The target was a dinitrogenase iron-molybdenum cofactor biosynthesis domain-containing protein from a Micrarchaeota archaeon.

Target sequence: MIEEYSFGRIVISGKEYSNDVILIGGKVYPEWWRRKGHFLSREDLGPILKAQIRTLIIGKGYNSVMRIGEDVREYCREKGIELIELGSREAVEKVNELMWGKRHATKDDADSAKPAKGIAAGIHLTC

Starting nanobody, numbered sequentially rather than by an antibody scheme: QVQLQESGGGLVQAGGSLRLSCAASGSISGFYQLDWDRQAPGKQRELVATIRFNGGTRYADSVKGRFTISRDNAKNTVYLQMNSLKPEDTAVYYCNAQVITRSRREEEYWGQGTQVTVSS

Predicted starting complex, target first:
């Protein structure tokens, strides 16, 4: 689960990341690179395009600078995927809620929790 | 308002080298991302190289190992070193910058381009 988030920094299951991340069913794909850093296009979804998901959560950055391309919105509509777009602080909270459930996790509970299938997220850590 | 001006293009024999410069009208230390793109006649514009504020770089597969992007913040200039040039590298090369404004929006600026022609 996501334990901490601040500008440019996220801690997931005890590991620290300083670059943008994708999460699919609890698996972290680090160093998520988009062609334009504050614009999300369909091709930037990477491993999400091959995943069976029902909900995609996009963290648009600490200051919500990132815009989501119409091609991503169309992709989600075509696949019946609920697109949830939030500032990255709220996106982290939503990922924990939907992927791991709302909880008062101890470290042991967090490490052993089974993440919900069908949830993916892309989280922009900076602006 | 940022202005970008490319220079260093020209005619070169295959196997030769050129260094492109992109001079900015203001400080580039706060720029989020700077790109070199190119467009050959009758083709779509394509990304060639990217450098981001944290120093991260990416290259098109067709230029990996031959081209190097770099920046000099003191000179407000981004460079593209192009080695082992091929006729297929012939194109107009454009400099592009992405800047986060005070209103927390991303603005994109383009230079006017510089022609690179590689003869066999």
């Amino acid at each position: 689960m996501i334990e901490e988030y601040s500008f440019g920094r996220i801690v997931i299951s005890g590991k620290e990341y300083s670059n943008d991340v994708i999460l699919i069913g609890g698996k972290v794909y680090p160093e998520w690179w988009r062609r334009k850093g504050h614009f999300l296009s369909r091709e930037d979804l990477g491993p999400i395009l091959k995943a069976q998901i029902r909900t995609l959560i996009i963290g648009k950055g600490y200051n919500s600078v990132m815009r989501i391309g119409e091609d991503v919105r169309e992709y989600c509509r075509e696949k019946g995927i609920e697109l949830i777009e939030l500032g990255s602080r709220e996106a982290v909270e939503k990922v924990n809620e939907l992927m791991w459930g709302k909880r008062h996790a101890t470290k042991d509970d967090a490490d052993s929790a089974k993440p919900a299938k069908g949830i993916a997220a892309g989280i922009h850590l900076t602006c | 308002q940022v202005q970008l001006q490319e220079s260093g293009g020209g005619l070169v024999q295959a196997g030769g080298s050129l260094r492109l410069s992109c001079a900015a009208s203001g400080s580039i230390s706060g720029f989020y991302q700077l790109d070199w793109d190119r467009q050959a006649p009758g083709k779509q514009r394509e990304l060639v190289a990217t450098i981001r504020f944290n120093g991260g770089t990416r290259y098109a597969d067709s230029v990996k190992g031959r081209f190097t992007i770099s920046r000099d913040n003191a000179k407000n200039t981004v460079y593209l070193q192009m080695n082992s040039l091929k006729p297929e590298d012939t194109a107009v090369y454009y400099c592009n910058a992405q800047v986060i404004t005070r209103s927390r929006r991303e603005e994109e600026y383009w230079g006017q381009g510089t022609q690179v022609t590689v003869s066999s």

All structures and binding outcomes described here came from computation, and none was measured.

## Variant 1: R58K

R58K, in the nanobody's CDR2, reduced predicted binding. Neither the starting sequence nor this variant could be placed reliably on the target, so no contact explained why one positive side chain fared worse than another. The starting sequence remained the parent.

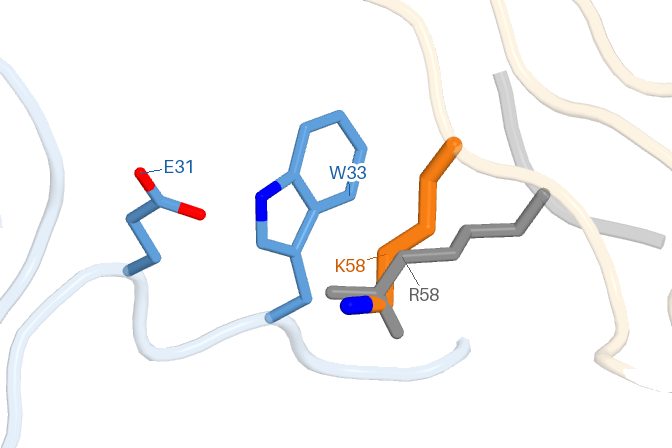
R58K near target E31 and W33, with the old side chain in gray, the new one in orange and target residues in blue. In every panel, a dashed line is a polar contact in that particular model; the text follows the consensus of the predictions, so the two can differ.

## Variant 2: D35F and R52W

Pairing D35F in CDR1 with R52W in CDR2 reduced predicted binding. Both substitutions exchanged a charged side chain for a bulky aromatic one. The binding geometry was still uncertain, and the loss could not be assigned to either. Both were discarded.

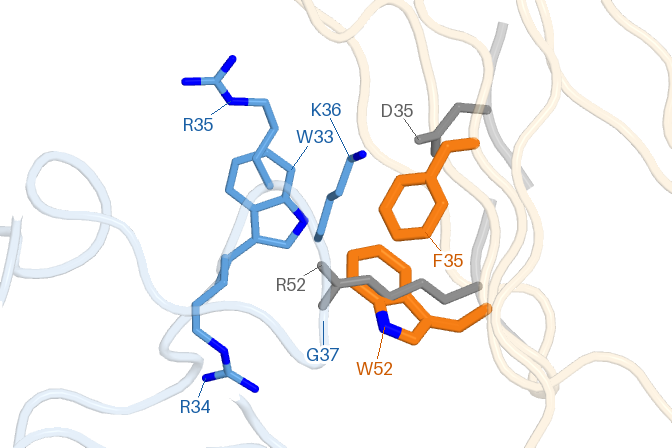
D35F and R52W with target W33, R34, R35, K36 and G37.

## Variant 3: R104A

With R104A in CDR3, predicted binding was essentially unchanged. The variant did settle into a defined position, with the alanine against target N63. Trading a long, charged side chain for a methyl group nevertheless gave no clear advantage, and the substitution was not kept.

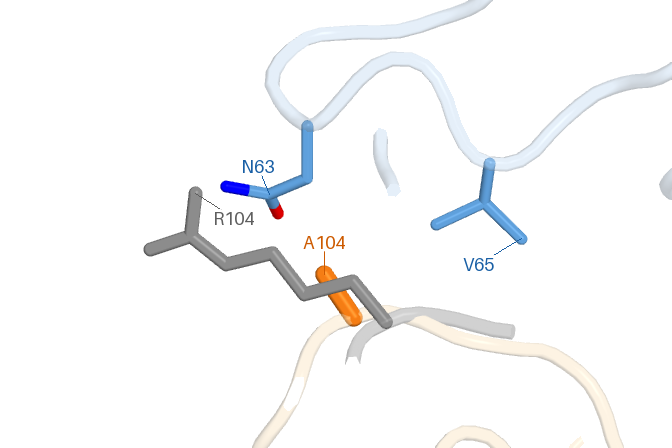
R104A beside target N63 and V65.

## Variant 4: R104L

R104L, at the same CDR3 position, improved predicted binding. Whereas the arginine-bearing parent had no reliable placement, this variant rested its leucine against target N63. Alanine had reached the same residue without a gain, which suggested that the larger nonpolar surface mattered, beyond simply removing the charge. This variant became the parent sequence.

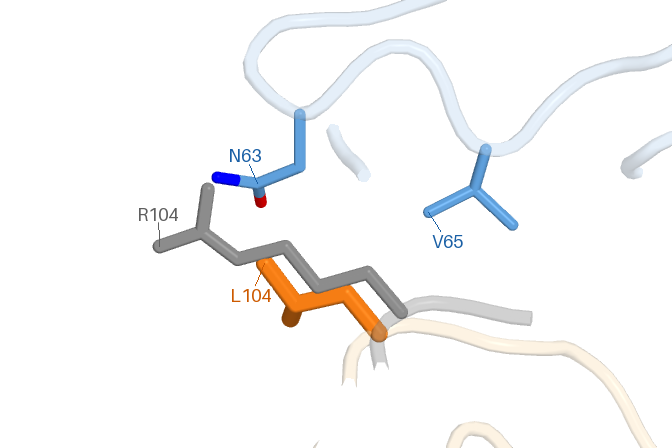
R104L beside target N63 and V65.

## Variant 5: G56R

Predicted binding improved when G56R was introduced in CDR2. The glycine had only grazed target W33. Arginine lay against that ring, hydrogen-bonded to target N19 and formed a salt bridge with target E31. Its long stem and charged tip probably suited a patch where aromatic, polar and acidic groups sit together. G56R was carried forward.

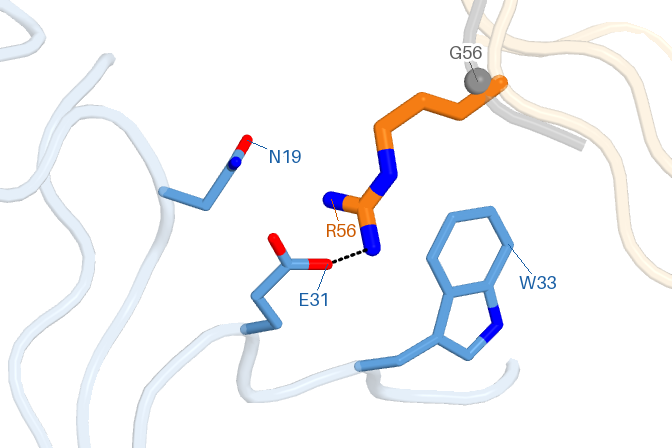
G56R with target N19, E31 and W33.

## Variant 6: F31Y and Q98E

Together, F31Y in CDR1 and Q98E in CDR3 improved predicted binding. Binder position 31 made no consistent contact with the target as either residue. At position 98, glutamine had only brushed target K36 and G37, while glutamate hydrogen-bonded to the backbone of target G37 and H38 and to the H38 side chain. Nearby, binder E106 gave up its hydrogen bond to target H38 and gained a salt bridge with target R67.

A carboxylate is a good acceptor for backbone NH groups, making Q98E the more plausible contributor, but neither substitution was tested alone. Both entered the parent sequence.

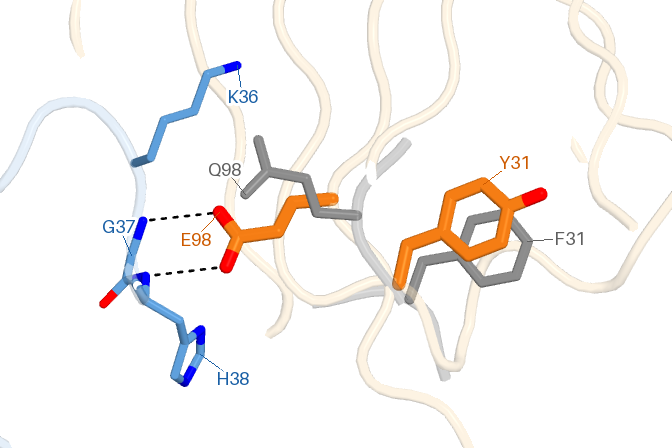
F31Y and Q98E with target K36, G37 and H38.

## Variant 7: Y32R

Y32R in CDR1 sharply reduced predicted binding. The tyrosine had lain against target G37 and H38, and with arginine in its place the nanobody no longer had a dependable position on the target. Losing the flat ring may have been costly, as may adding positive charge near a loop that carries target R34, R35 and K36. The parent kept Y32.

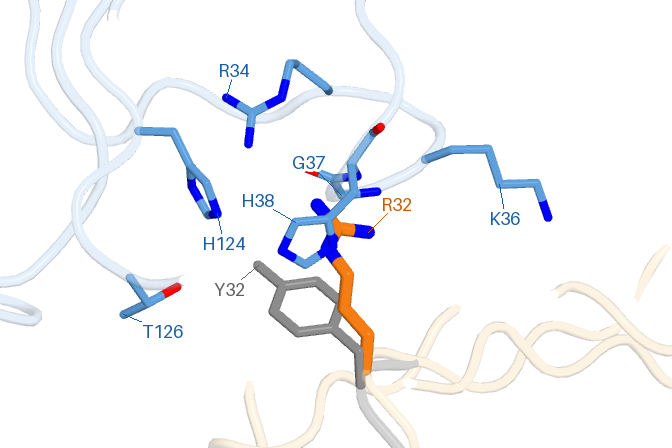
Y32R, with the variant overlaid on the parent's pose, among target R34, K36, G37, H38, H124 and T126.

## Variant 8: R56Y

A large reduction in predicted binding followed R56Y in CDR2. Tyrosine touched target E31 and W33 but reproduced neither the arginine's salt bridge to E31 nor its hydrogen bond to target N19.

The changes spread further. Binder Q33 lost its hydrogen bond to the target R35 backbone, binder D35 switched its salt bridge from target K36 to R35, and binder T50 left target W33. New contacts from binder L47 to target W33 and binder F53 to target T126 apparently did not compensate. R56 was retained.

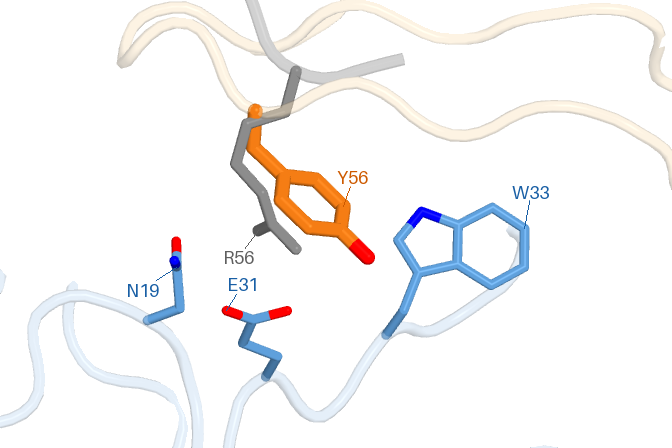
R56Y with target N19, E31 and W33.

## Variant 9: E106A

E106A in CDR3 improved predicted binding. Alanine kept the contact with target H38 but gave up the salt bridge to target R67, while binder E98 gained close packing with H38. The smaller, neutral residue may have relieved crowding or repulsion between the glutamates around that histidine. An exposed salt bridge can be worth little, since both partners must shed water to form it. This variant became the parent sequence.

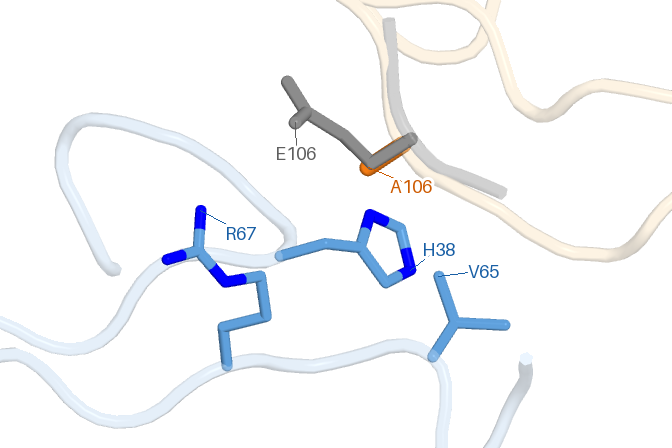
E106A with target H38, V65 and R67.

## Variant 10: Y32N

Predicted binding was reduced by Y32N in CDR1. Asparagine stayed against target H38 and added a hydrogen bond to it, but lacked the tyrosine's contact with target G37. Taken with Y32R, this suggested that broad coverage by a ring was worth more here than an extra polar interaction. Y32 stayed.

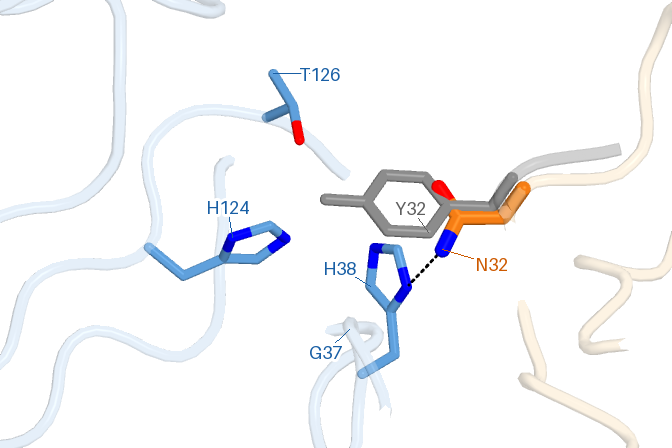
Y32N with target G37, H38, H124 and T126.

## Variant 11: I28V, G30L and N54D

Combining I28V and G30L in CDR1 with N54D in CDR2 improved predicted binding. Binder position 28 had no persistent target contact before or after. L30 just reached target C127, which the glycine had not, and position 54 only skimmed target N19 as either residue. These marginal contacts did not explain the gain, and no substitution could be credited individually. All three were carried forward.

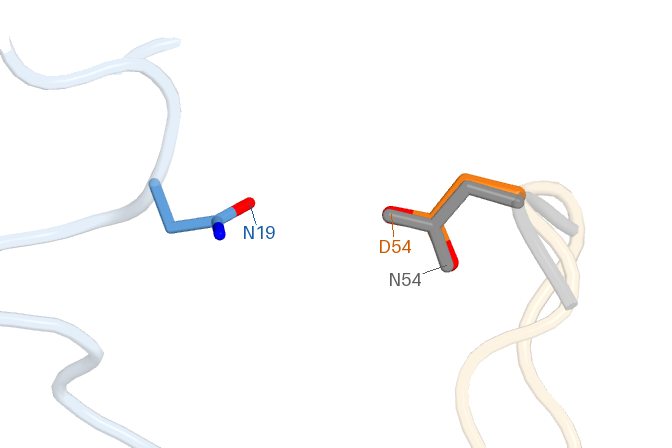
N54D beside target N19.

## Variant 12: R56Y

Repeated on the updated parent sequence, R56Y again reduced predicted binding, though less severely. In this parent the CDR2 arginine lay against target N19 and W33 without its earlier hydrogen bond or salt bridge, and tyrosine kept only the W33 contact.

Binder Y32 and Q33 lost their interactions with target G37, and binder R52 left target W33. Binder Y32, L47 and I100 gained contacts with target H124, W33 and C127, respectively. In both backgrounds, then, tyrosine lost touch with target N19 and seemed to disturb the wider interface, so the salt bridge alone could not account for the preference. The parent kept R56.

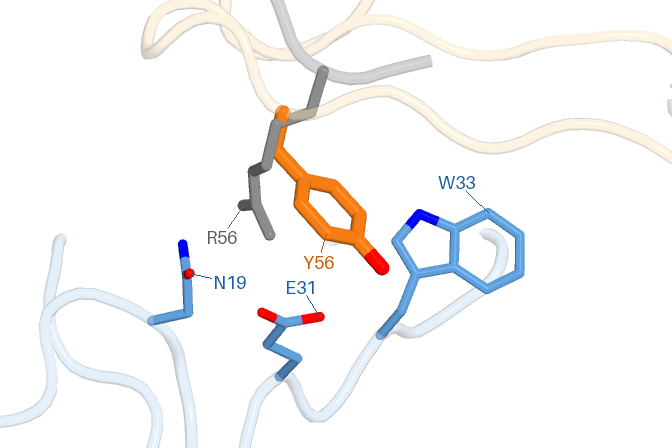
R56Y in the updated parent, with target N19, E31 and W33.

## Variant 13: Q33F

Q33F in CDR1 greatly reduced predicted binding. The glutamine had hydrogen-bonded to the backbone of target R35 and G37, whereas phenylalanine, which has no polar side-chain group, merely leaned on target K36. Binder D35 again moved its salt bridge from target K36 to R35, and binder R52 gained a hydrogen bond to the target R35 backbone. The glutamine probably helped hold this target loop in register, and it was retained.

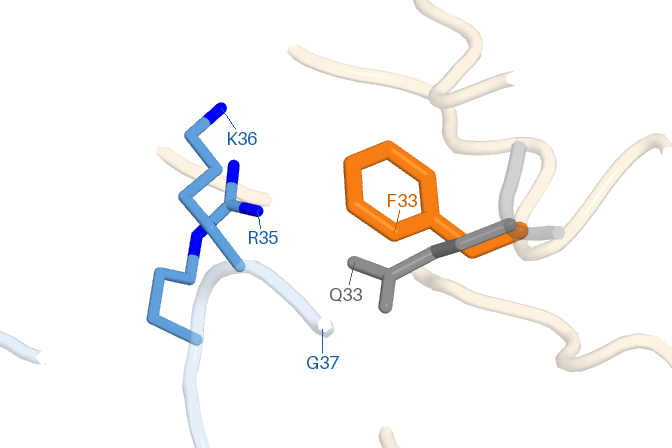
Q33F with target R35, K36 and G37.

## Variant 14: E98Q and A106E

Restoring two original CDR3 residues through E98Q and A106E reduced predicted binding. Q98 touched target K36 but lost the glutamate's hydrogen bonds and packing at target G37 and H38. E106 remained against H38 and recovered the salt bridge to target R67. The result agreed with variants 6 and 9, although it did not isolate position 98, since glutamate at 106 had already proved less favorable. Neither reversion was kept.

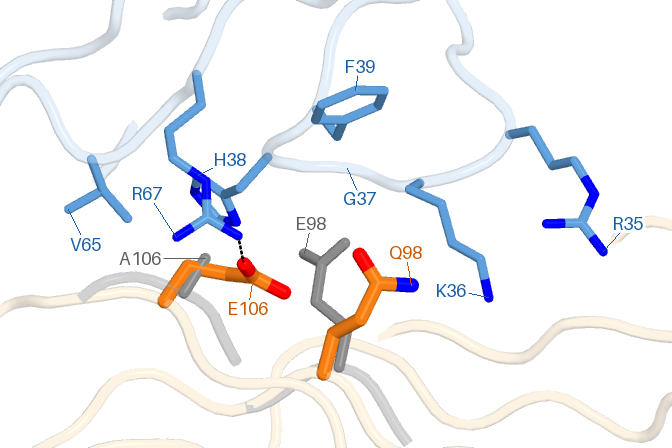
E98Q and A106E with target R35, K36, G37, H38, F39, V65 and R67.

## Variant 15: L104V

L104V in CDR3 left predicted binding about the same. Valine sat against target N63 as leucine had, suggesting that either branched nonpolar side chain supplied enough surface. The parent sequence kept L104.

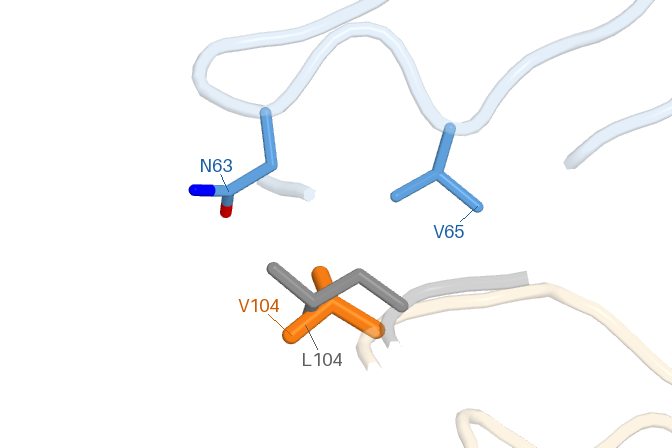
L104V beside target N63 and V65.

## The resulting design

Variant 11 was the best overall, with a confidently modelled interface and predicted binding greatly improved over the start. It carried I28V, G30L, F31Y, N54D, G56R, Q98E, R104L and E106A.

Final sequence: QVQLQESGGGLVQAGGSLRLSCAASGSVSLYYQLDWDRQAPGKQRELVATIRFDGRTRYADSVKGRFTISRDNAKNTVYLQMNSLKPEDTAVYYCNAEVITRSLRAEEYWGQGTQVTVSS

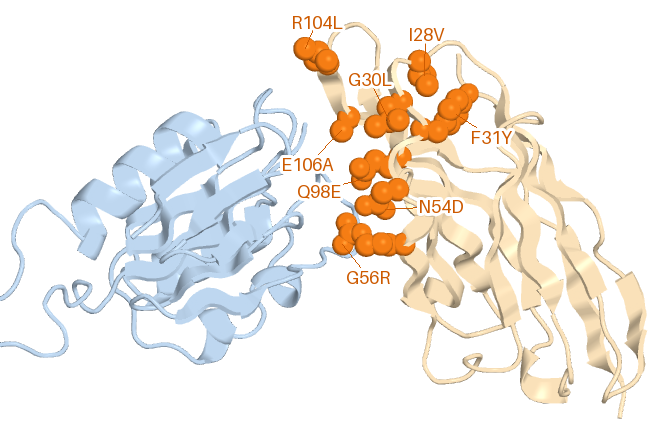
The whole final complex, with the target in pale blue, the nanobody in pale orange and side chains that differ from the start as orange spheres.

The predictions favored a binder that gripped the target loop from W33 to H38. Binder Q33 and E98 supplied hydrogen bonds to its backbone, calling for polar side chains at both positions. Target K36 was held by salt bridges from binder D35 and E108 and a hydrogen bond from binder N96. Target H38 was surrounded by binder Y32, E98, I100 and A106, with an aromatic ring preferred at 32 and a small neutral residue at 106.

Target W33 was covered by binder T50, R52, R56 and R58, with arginine the best residue tried at 56. Binder R52 also hydrogen-bonded to the target R34 backbone, and framework L47 lay against target R35. Opposite target N63, leucine or valine suited binder position 104.

The predictions argued most strongly against phenylalanine at binder position 33, arginine at 32 and tyrosine at 56. They also disfavored asparagine at 32 and glutamate at 106, even though each offered an extra polar contact.